Side chains at the interface of a minibinder and a thioesterase-like protein

A tryptophan on a beta strand, offering its broad ring for a partner to rest against, was the most distinctive residue of this site. The target was a fluoroacetyl-CoA-specific thioesterase-like domain-containing protein from Pseudonocardiaceae, and its partner was a helical minibinder of 82 residues. All structures and binding effects here were computed with a model, not measured.

Target sequence: MVISTRTITYRVARHDSVRQISLSPEFHQHKPEVMASARLLAVCEWPCMDLLREDLQPHECSLGAWQSLTHQAPVPIGAQLEITAECTLRRGSYSEWQVEVRDEHELVGHAQLGFVTVVQTDVEQRLRTKQPTGR

Starting binder: SSDEELREILAEYREDRETNAAEYIRRAVELLAEIDEAGLFDDVNVVFSALMPEFGQNGDGADFWEAIVEAGLTPAVLDSLV

Predicted structure:
């Protein structure tokens, strides 16, 4: 069995902070200065997408079909993360991944992700039918 | 209703998946094909978005996606991909 694995490192920047989320005052007024879970998910997807790109044609892109994330420890700004992704299954246009994220102290999160490869212009065509009205 | 059938598929799959996963995949794809044929775009997205994680997290994601592709349903579910 051949297992594709990618480890990357990432230093958490201020723009990753939950306090930078502009959707509600609750984020920037009451949350501690820690990495947002949405950003943690993005760094989990990053090594998966990089490995997938190596096998994609120029007209293809990879999209998430499903995601499961556990964010189990706080991550302060400036922390050094190690993100290890492993492709656990690849069949046709579908792949599954397990990702672990560690800081200098502990496991801070893990994810299970499903990706599919699609033709980019097919997605763009669907998006054109969803353009916002009256803006 | 598609909501009722979706709930039945999920409930029965959770109890019986180790023995009969292929049957629940077949029923899931048939449901999606039926609501896609009917032009019920929002219902396709709701049903797929409930089913795909369930099959994926329980080891049946590849079989389900393959069945989606074989049924010609990839265009119908594109909006649920991110």
């Amino acid at each position: 069995m051949v297992i594709s694995t990618r480890t990357i490192t990432y230093r958490v920047a201020r723009h990753d902070s939950v306090r930078q989320i502009s959707l509600s005052p609750e984020f920037h007024q009451h949350k501690p200065e820690v990495m947002a879970s949405a950003r943690l998910l993005a760094v989990c997807e990053w090594p998966c997408m990089d490995l997938l790109r190596e096998d994609l044609q120029p007209h293809e892109c990879s999209l998430g079909a499903w995601q499961s994330l556990t964010h189990q420890a706080p991550v302060p700004i400036g922390a050094q993360l190690e993100i290890t992704a492993e492709c656990t299954l690849r069949r046709g246009s579908y792949s599954e991944w397990q990702v672990e994220v560690r800081d200098e102290h502990e496991l801070v999160g893990h994810a299970q992700l499903g990706f599919v490869t699609v033709v980019q212009t097919d997605v763009e065509q669907r998006l054109r039918t969803k353009q916002p009205t009256g803006r | 209703s598609s909501d009722e059938e979706l709930r039945e598929i999920l409930a029965e799959y959770r109890e019986d998946r180790e023995t009969n996963a292929a049957e629940y995949i077949r029923r899931a794809v048939e449901l999606l094909a039926e609501i896609d044929e009917a032009g019920l775009f929002d219902d396709v997205n709701v049903v797929f978005s409930a089913l795909m994680p369930e099959f994926g997290q329980n080891g049946d994601g590849a079989d389900f996606w393959e069945a989606i592709v074989e049924a010609g349903l990839t265009p119908a579910v594109l909006d649920s991909l991110v």

At the start, the binder's third helix lay against that tryptophan, target Trp66, with binder Met52 also reaching target Ala65 and Tyr94. The fourth helix covered the area around target Arg91 and Tyr94, the fifth met a target helix, and the tail ran alongside target Gly64. Each set of swaps was made on the working design, meaning the best so far.

The first design put phenylalanine in place of both Leu78 and Leu81. Leu78 had touched target Val118 and Asp122, and Leu81 target Leu63, Ala65 and Val116. Relative to the working design, the predicted interaction was far weaker. The rings kept those partners, Phe78 added target Val123, and binder Asp79 gained a salt bridge to target Lys130, but binder Val82 stopped packing against Gly64. The extra bulk may have unsettled the tail.

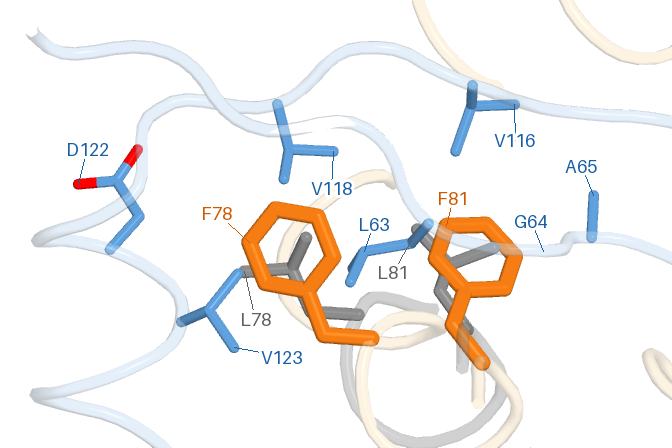
Phenylalanine in place of Leu78 and Leu81 near target Leu63, Val116 and Val118, with old side chains gray, new ones orange and target residues blue. Dashes in these pictures mark polar contacts in a single prediction; a bond that most other predictions lack is treated as absent in the text.

Next came leucine in place of Ala62, alanine in place of Asp63 and isoleucine in place of Leu78. Ala62 had nestled against target Leu89, Arg91 and Tyr94, while Asp63 formed a salt bridge with Arg91. I read the prediction as a loss for binding. Leu62 found no new partners, Ala63 lost the bridge, and Ile78 traded target Asp122 for Arg126. The missing charge pair was one likely cost.

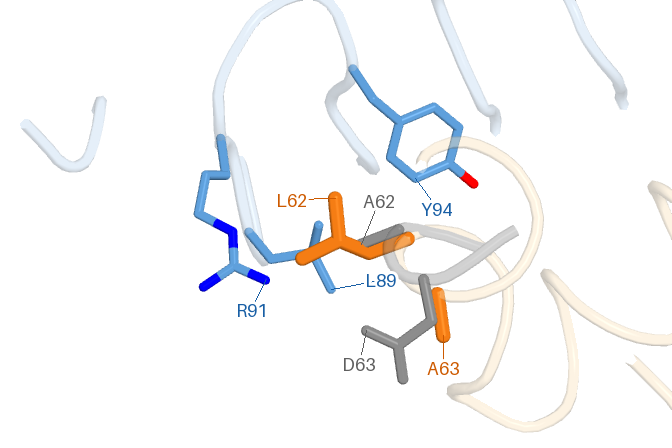
Leucine in place of Ala62 and alanine in place of Asp63, beside target Leu89, Arg91 and Tyr94.

Valine in place of Pro53 and phenylalanine in place of Gln57 changed residues resting on target Trp66, and came with asparagine in place of Leu78. With these swaps, the binder was expected to bind far worse. The model could not place it reliably, so new contacts could not be read and no swap could be singled out.

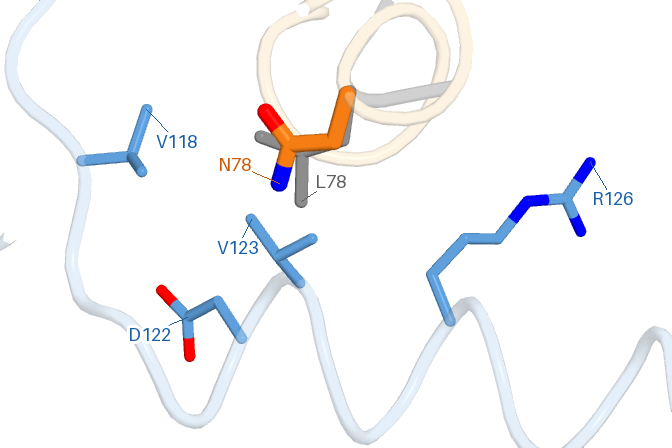
Asparagine in place of Leu78, near target Val118, Asp122, Val123 and Arg126.

Another design combined tyrosine in place of Gln57, glutamine in place of Ala62 and valine in place of Trp65. This binder tryptophan had hydrogen-bonded to target Ser93 and lain against Tyr94 and Val116. Computationally, the variant bound far less favorably than the working design, and its position was uncertain. Valine has neither the reach nor the hydrogen-bond donor of the indole ring, which may have mattered.

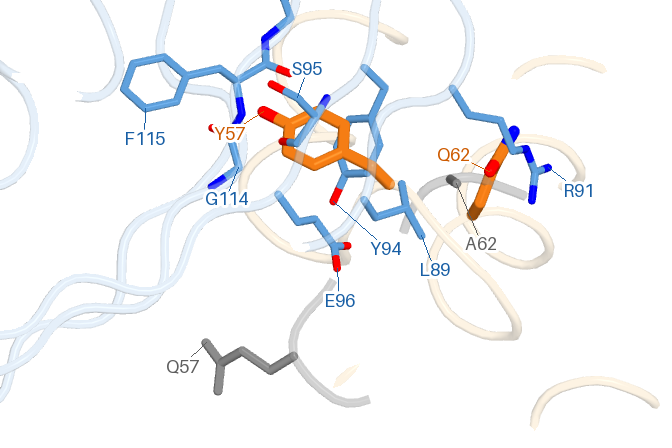
Glutamine in place of Ala62 and tyrosine in place of Gln57, overlaid on the earlier pose near target Arg91, Tyr94 and Val116.

Isoleucine in place of Gln57 and serine in place of Asp63 altered neighbors of target Trp66 and Arg91, respectively. The modelled interface was far less stable, with no dependable arrangement of the partners. Serine cannot form a salt bridge, so lost charge was again a suspect, though the branched isoleucine could also have been responsible.

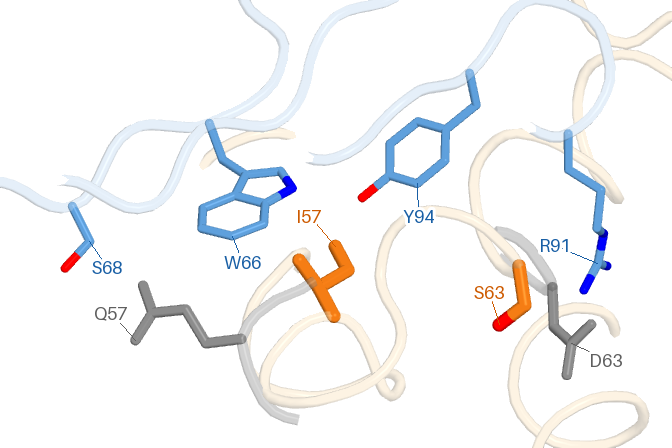
Isoleucine in place of Gln57 and serine in place of Asp63, overlaid on the earlier pose near target Trp66 and Arg91.

Glutamine in place of Ala62, by target Tyr94, was then paired with phenylalanine in place of Leu81, by target Leu63. These swaps made the predicted interaction far weaker than the working design's. No trustworthy geometry emerged, but both enlarged side chains that already touched the target, so crowding was a reasonable guess.

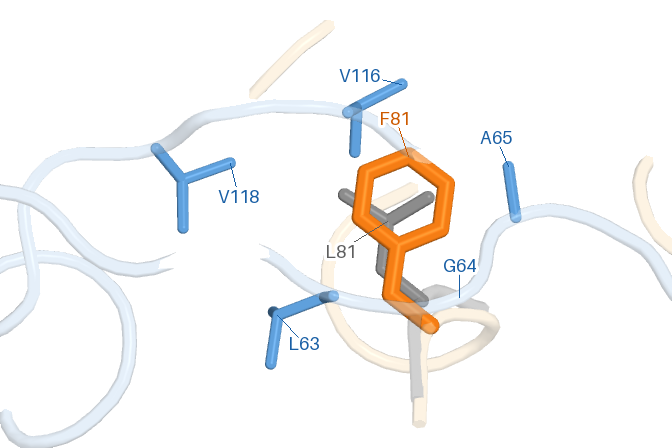
Phenylalanine in place of Leu81, beside target Leu63, Ala65 and Val116.

The next design had proline in place of Gly61 and asparagine in place of Asp79. Gly61 had only grazed target Tyr94 and Glu96, whereas Asp79 lay against target Arg126 in a salt bridge. To my eye, the prediction was a large loss for binding. The docking was unresolved. Proline might have strained the fourth helix, and neutral asparagine would have given up the charge pairing.

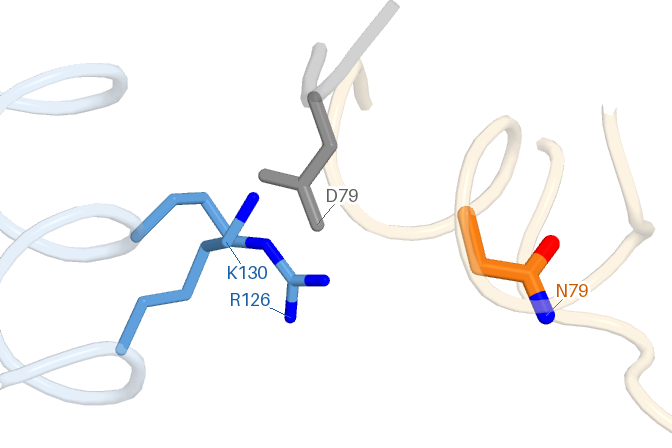
Asparagine in place of Asp79, overlaid on the earlier pose near target Arg126 and Lys130.

Tyrosine went in place of both Ala62 and Val82. The terminal valine had touched target Gly64 and shared a backbone-to-backbone hydrogen bond with it. With both rings present, the binder was predicted to bind far worse. It found no convincing seat, perhaps because the space around alanine could not take a ring, although the tail swap could not be excluded.

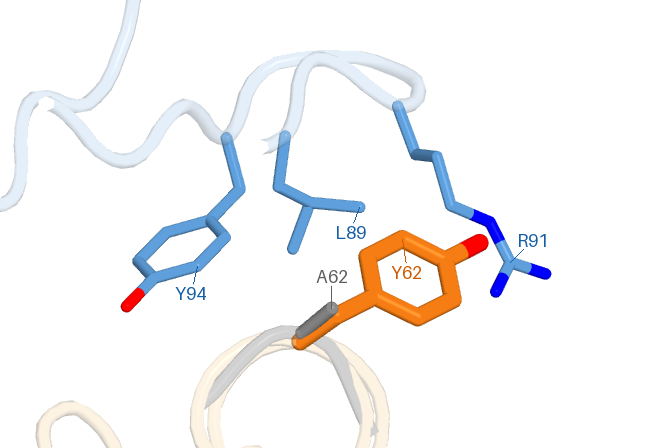
Tyrosine in place of Ala62, beside target Leu89, Arg91 and Tyr94.

Asparagine in place of both Ala62 and Leu81 came with serine in place of Asp79, changing residues that faced target Tyr94, Leu63 and Arg126, respectively. Computationally, this binder compared very unfavorably with the working design. Its contacts could not be assigned, but a polar amide on a hydrophobic patch and a missing charge beside arginine were both plausible penalties.

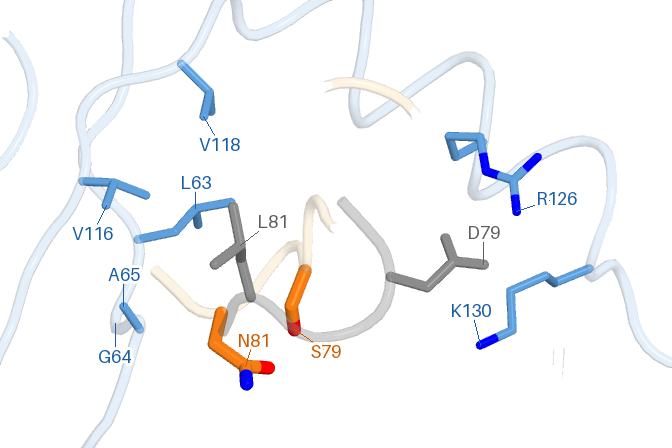
Asparagine in place of Leu81 and serine in place of Asp79, overlaid on the earlier pose near target Leu63, Val116 and Arg126.

Alanine in place of Glu66, another salt-bridge partner of target Arg91, was tried with phenylalanine in place of Leu81. The resulting interface was predicted to be less stable. Ala66 hardly reached Arg91, and Phe81 kept the leucine's neighbors. As in the first design, binder Asp79 gained target Lys130 while Val82 lost its packing against target Gly64, suggesting that the shared phenylalanine shifted the tail.

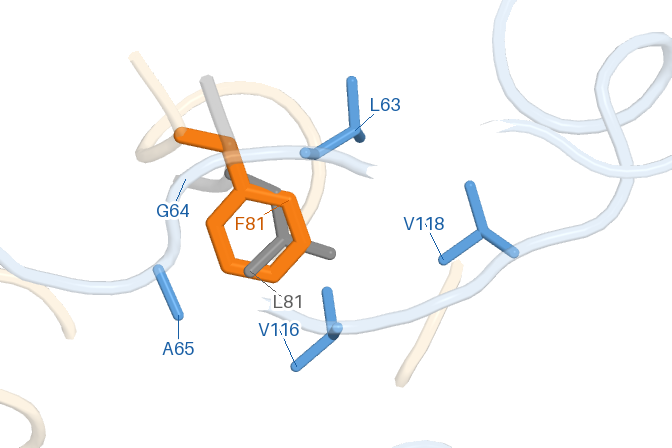
Phenylalanine in place of Leu81, near target Leu63, Gly64, Ala65 and Val116.

Still on the starting sequence, leucine went in place of Ile35, a second-helix residue with no lasting target contact, and asparagine in place of Val82, beside target Gly64. The predicted interaction was stronger, and this became the working design. Leu35 stayed off the target, while Asn82 kept the backbone hydrogen bond without the packing. The contacts did not explain the gain, though a polar residue may have suited the chain's end.

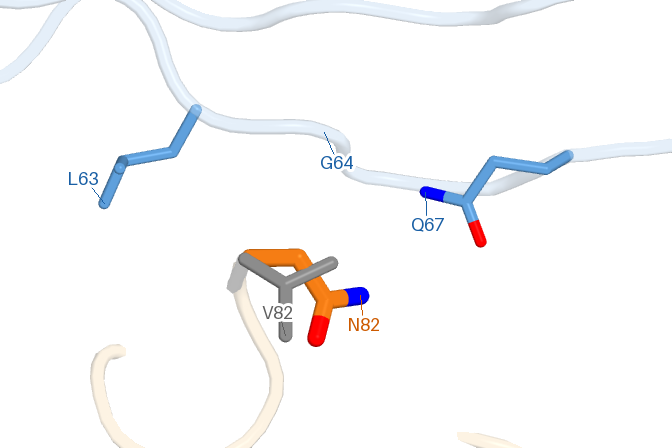
Asparagine in place of Val82, beside target Leu63, Gly64 and Gln67.

Then came glutamine in place of Pro53, leucine in place of Glu66 and leucine in place of Val69. Pro53 had rested on target Trp66, Glu66 had paired with target Arg91, and Val69 had no regular partner. I took the prediction as a gain for binding, and all three swaps were carried forward. Gln53 still lay against Trp66 and added a hydrogen bond to the backbone of target Gln67. Leu66 gave up the salt bridge, and Leu69 just brushed target Ser93. The new hydrogen bond, impossible for proline's side chain, was an appealing explanation, but it was not tested alone.

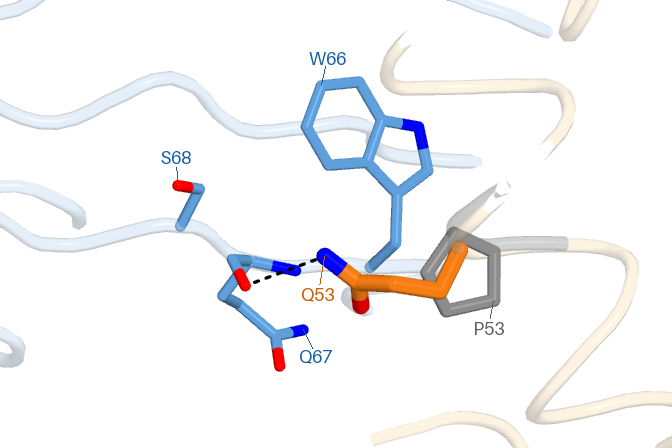
Glutamine in place of Pro53, beside target Trp66, Gln67 and Ser68.

Proline in place of Asn45 and aspartate in place of Leu66 changed helical residues that made no consistent target contact. With these swaps, the binder was expected to bind worse. Yet Asp66 restored a salt bridge to target Arg91, and the backbone of binder Ala62 gained a hydrogen bond to the same arginine. Pro45, still off the target, may have disturbed the third helix, or the added polar contacts may not have repaid the cost of shedding water.

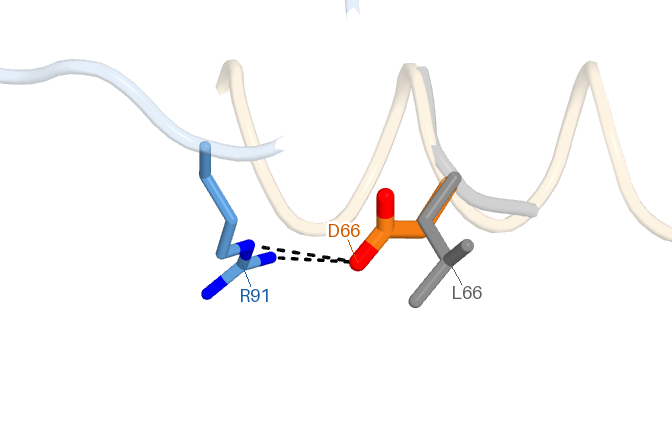
Aspartate in place of Leu66, beside target Arg91.

Serine went in place of both Ala62 and Asn82, with alanine in place of Leu78. In the working design, Ala62 now touched target Arg91 and Tyr94, and Leu78 target Asp122 and Val123. In the computation, this binder bound far less favorably. Ser62 added a hydrogen bond to Arg91 and Ser82 kept the backbone bond, but Ala78 reached only Val123. Reduced packing by the fifth helix may have outweighed the new bond.

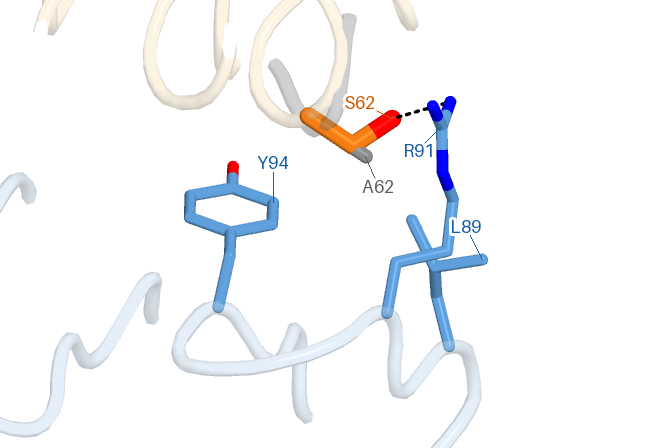
Serine in place of Ala62, beside target Leu89, Arg91 and Tyr94.

Arginine in place of Ser2, off the interface in the first helix, accompanied two reversions: proline in place of Gln53, by target Trp66, and valine in place of Asn82, by target Gly64. The modelled interface was less stable. Arg2 made no lasting contact, Val82 regained its packing, and Pro53 lost the bond to target Gln67. This supported a role for Gln53, Asn82 or both, without separating them.

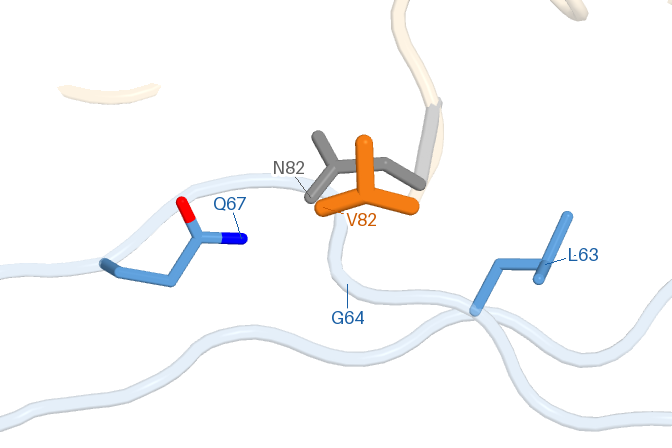
Valine in place of Asn82, beside target Leu63, Gly64 and Gln67.

Glycine in place of Ala62, valine in place of Leu69 and isoleucine in place of Leu81 changed residues near target Tyr94, Ser93 and Ala65, respectively. Relative to the working design, the predicted interaction was far weaker. Gly62 merely skimmed the surface, Val69 lost touch, and Ile81 kept target Leu63 and Val116 but not Ala65. Alanine's methyl group and leucine's particular shape may both have been needed for a close fit.

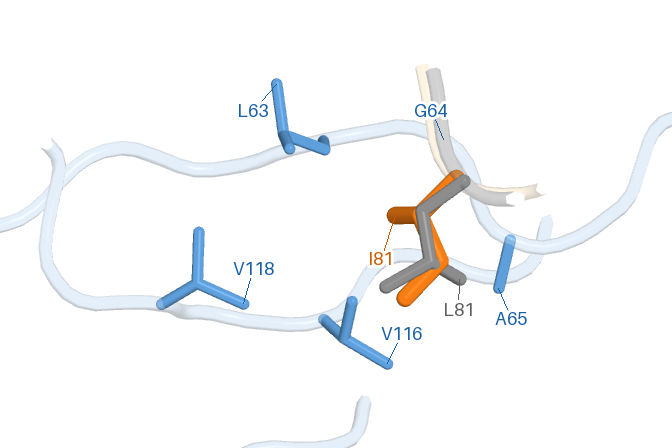
Isoleucine in place of Leu81, beside target Leu63, Ala65 and Val116.

Glutamate in place of Gln53, leucine in place of Asp79 and alanine in place of Leu81 altered the partners of target Gln67, Arg126 and the Leu63 patch. As I saw it, the prediction was a large loss for binding. The binder's placement was too uncertain to interpret, though removing a charge pair and most of a hydrophobic side chain probably contributed.

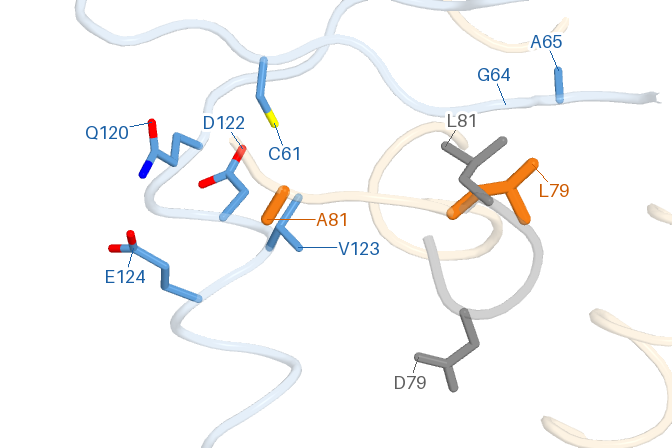
Alanine in place of Leu81 and leucine in place of Asp79, overlaid on the earlier pose with target Gly64, Ala65, Asp122 and Val123.

The best design overall was the twelfth, carrying Leu35, Gln53, Leu66, Leu69 and Asn82. It was predicted to bind better than the start, and its interface was modelled with confidence.

Final binder: SSDEELREILAEYREDRETNAAEYIRRAVELLAELDEAGLFDDVNVVFSALMQEFGQNGDGADFWLAILEAGLTPAVLDSLN

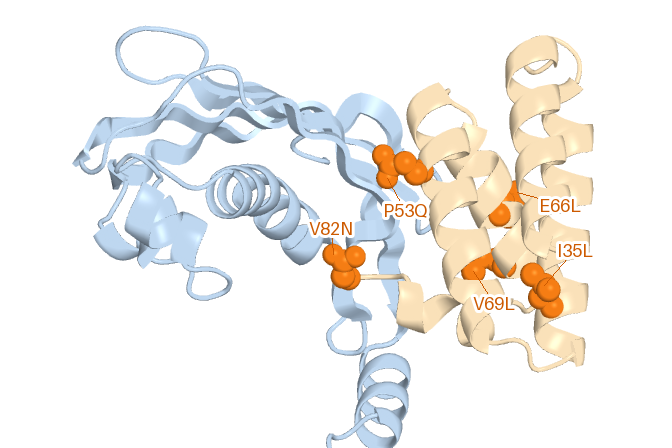
The whole final complex, with the target pale blue, the binder pale orange and side chains that differ from the start as orange spheres.

Since the swaps always came in groups, the lessons for single positions remained inferences. Around target Trp66, the predictions favored a binder with Met52, Gln57 and a glutamine at position 53 able to reach the target backbone. Around target Arg91 and Tyr94, they favored small Ala62, acidic Asp63 and aromatic Trp65, while an acid at binder position 66 was dispensable. Toward the tail, they favored Leu78 against the target helix, acidic Asp79 opposite target Arg126, Leu81 on the hydrophobic patch of target Leu63, Ala65 and Val116, and Asn82 with its backbone bonded to target Gly64.

The predictions went against designs that enlarged or shrank Ala62, replaced Gln57 or Trp65, removed the charge of Asp63 or Asp79, or introduced proline into a helix. They also disfavored every design that replaced Leu78 or Leu81, whether with an aromatic, smaller, polar or differently branched side chain.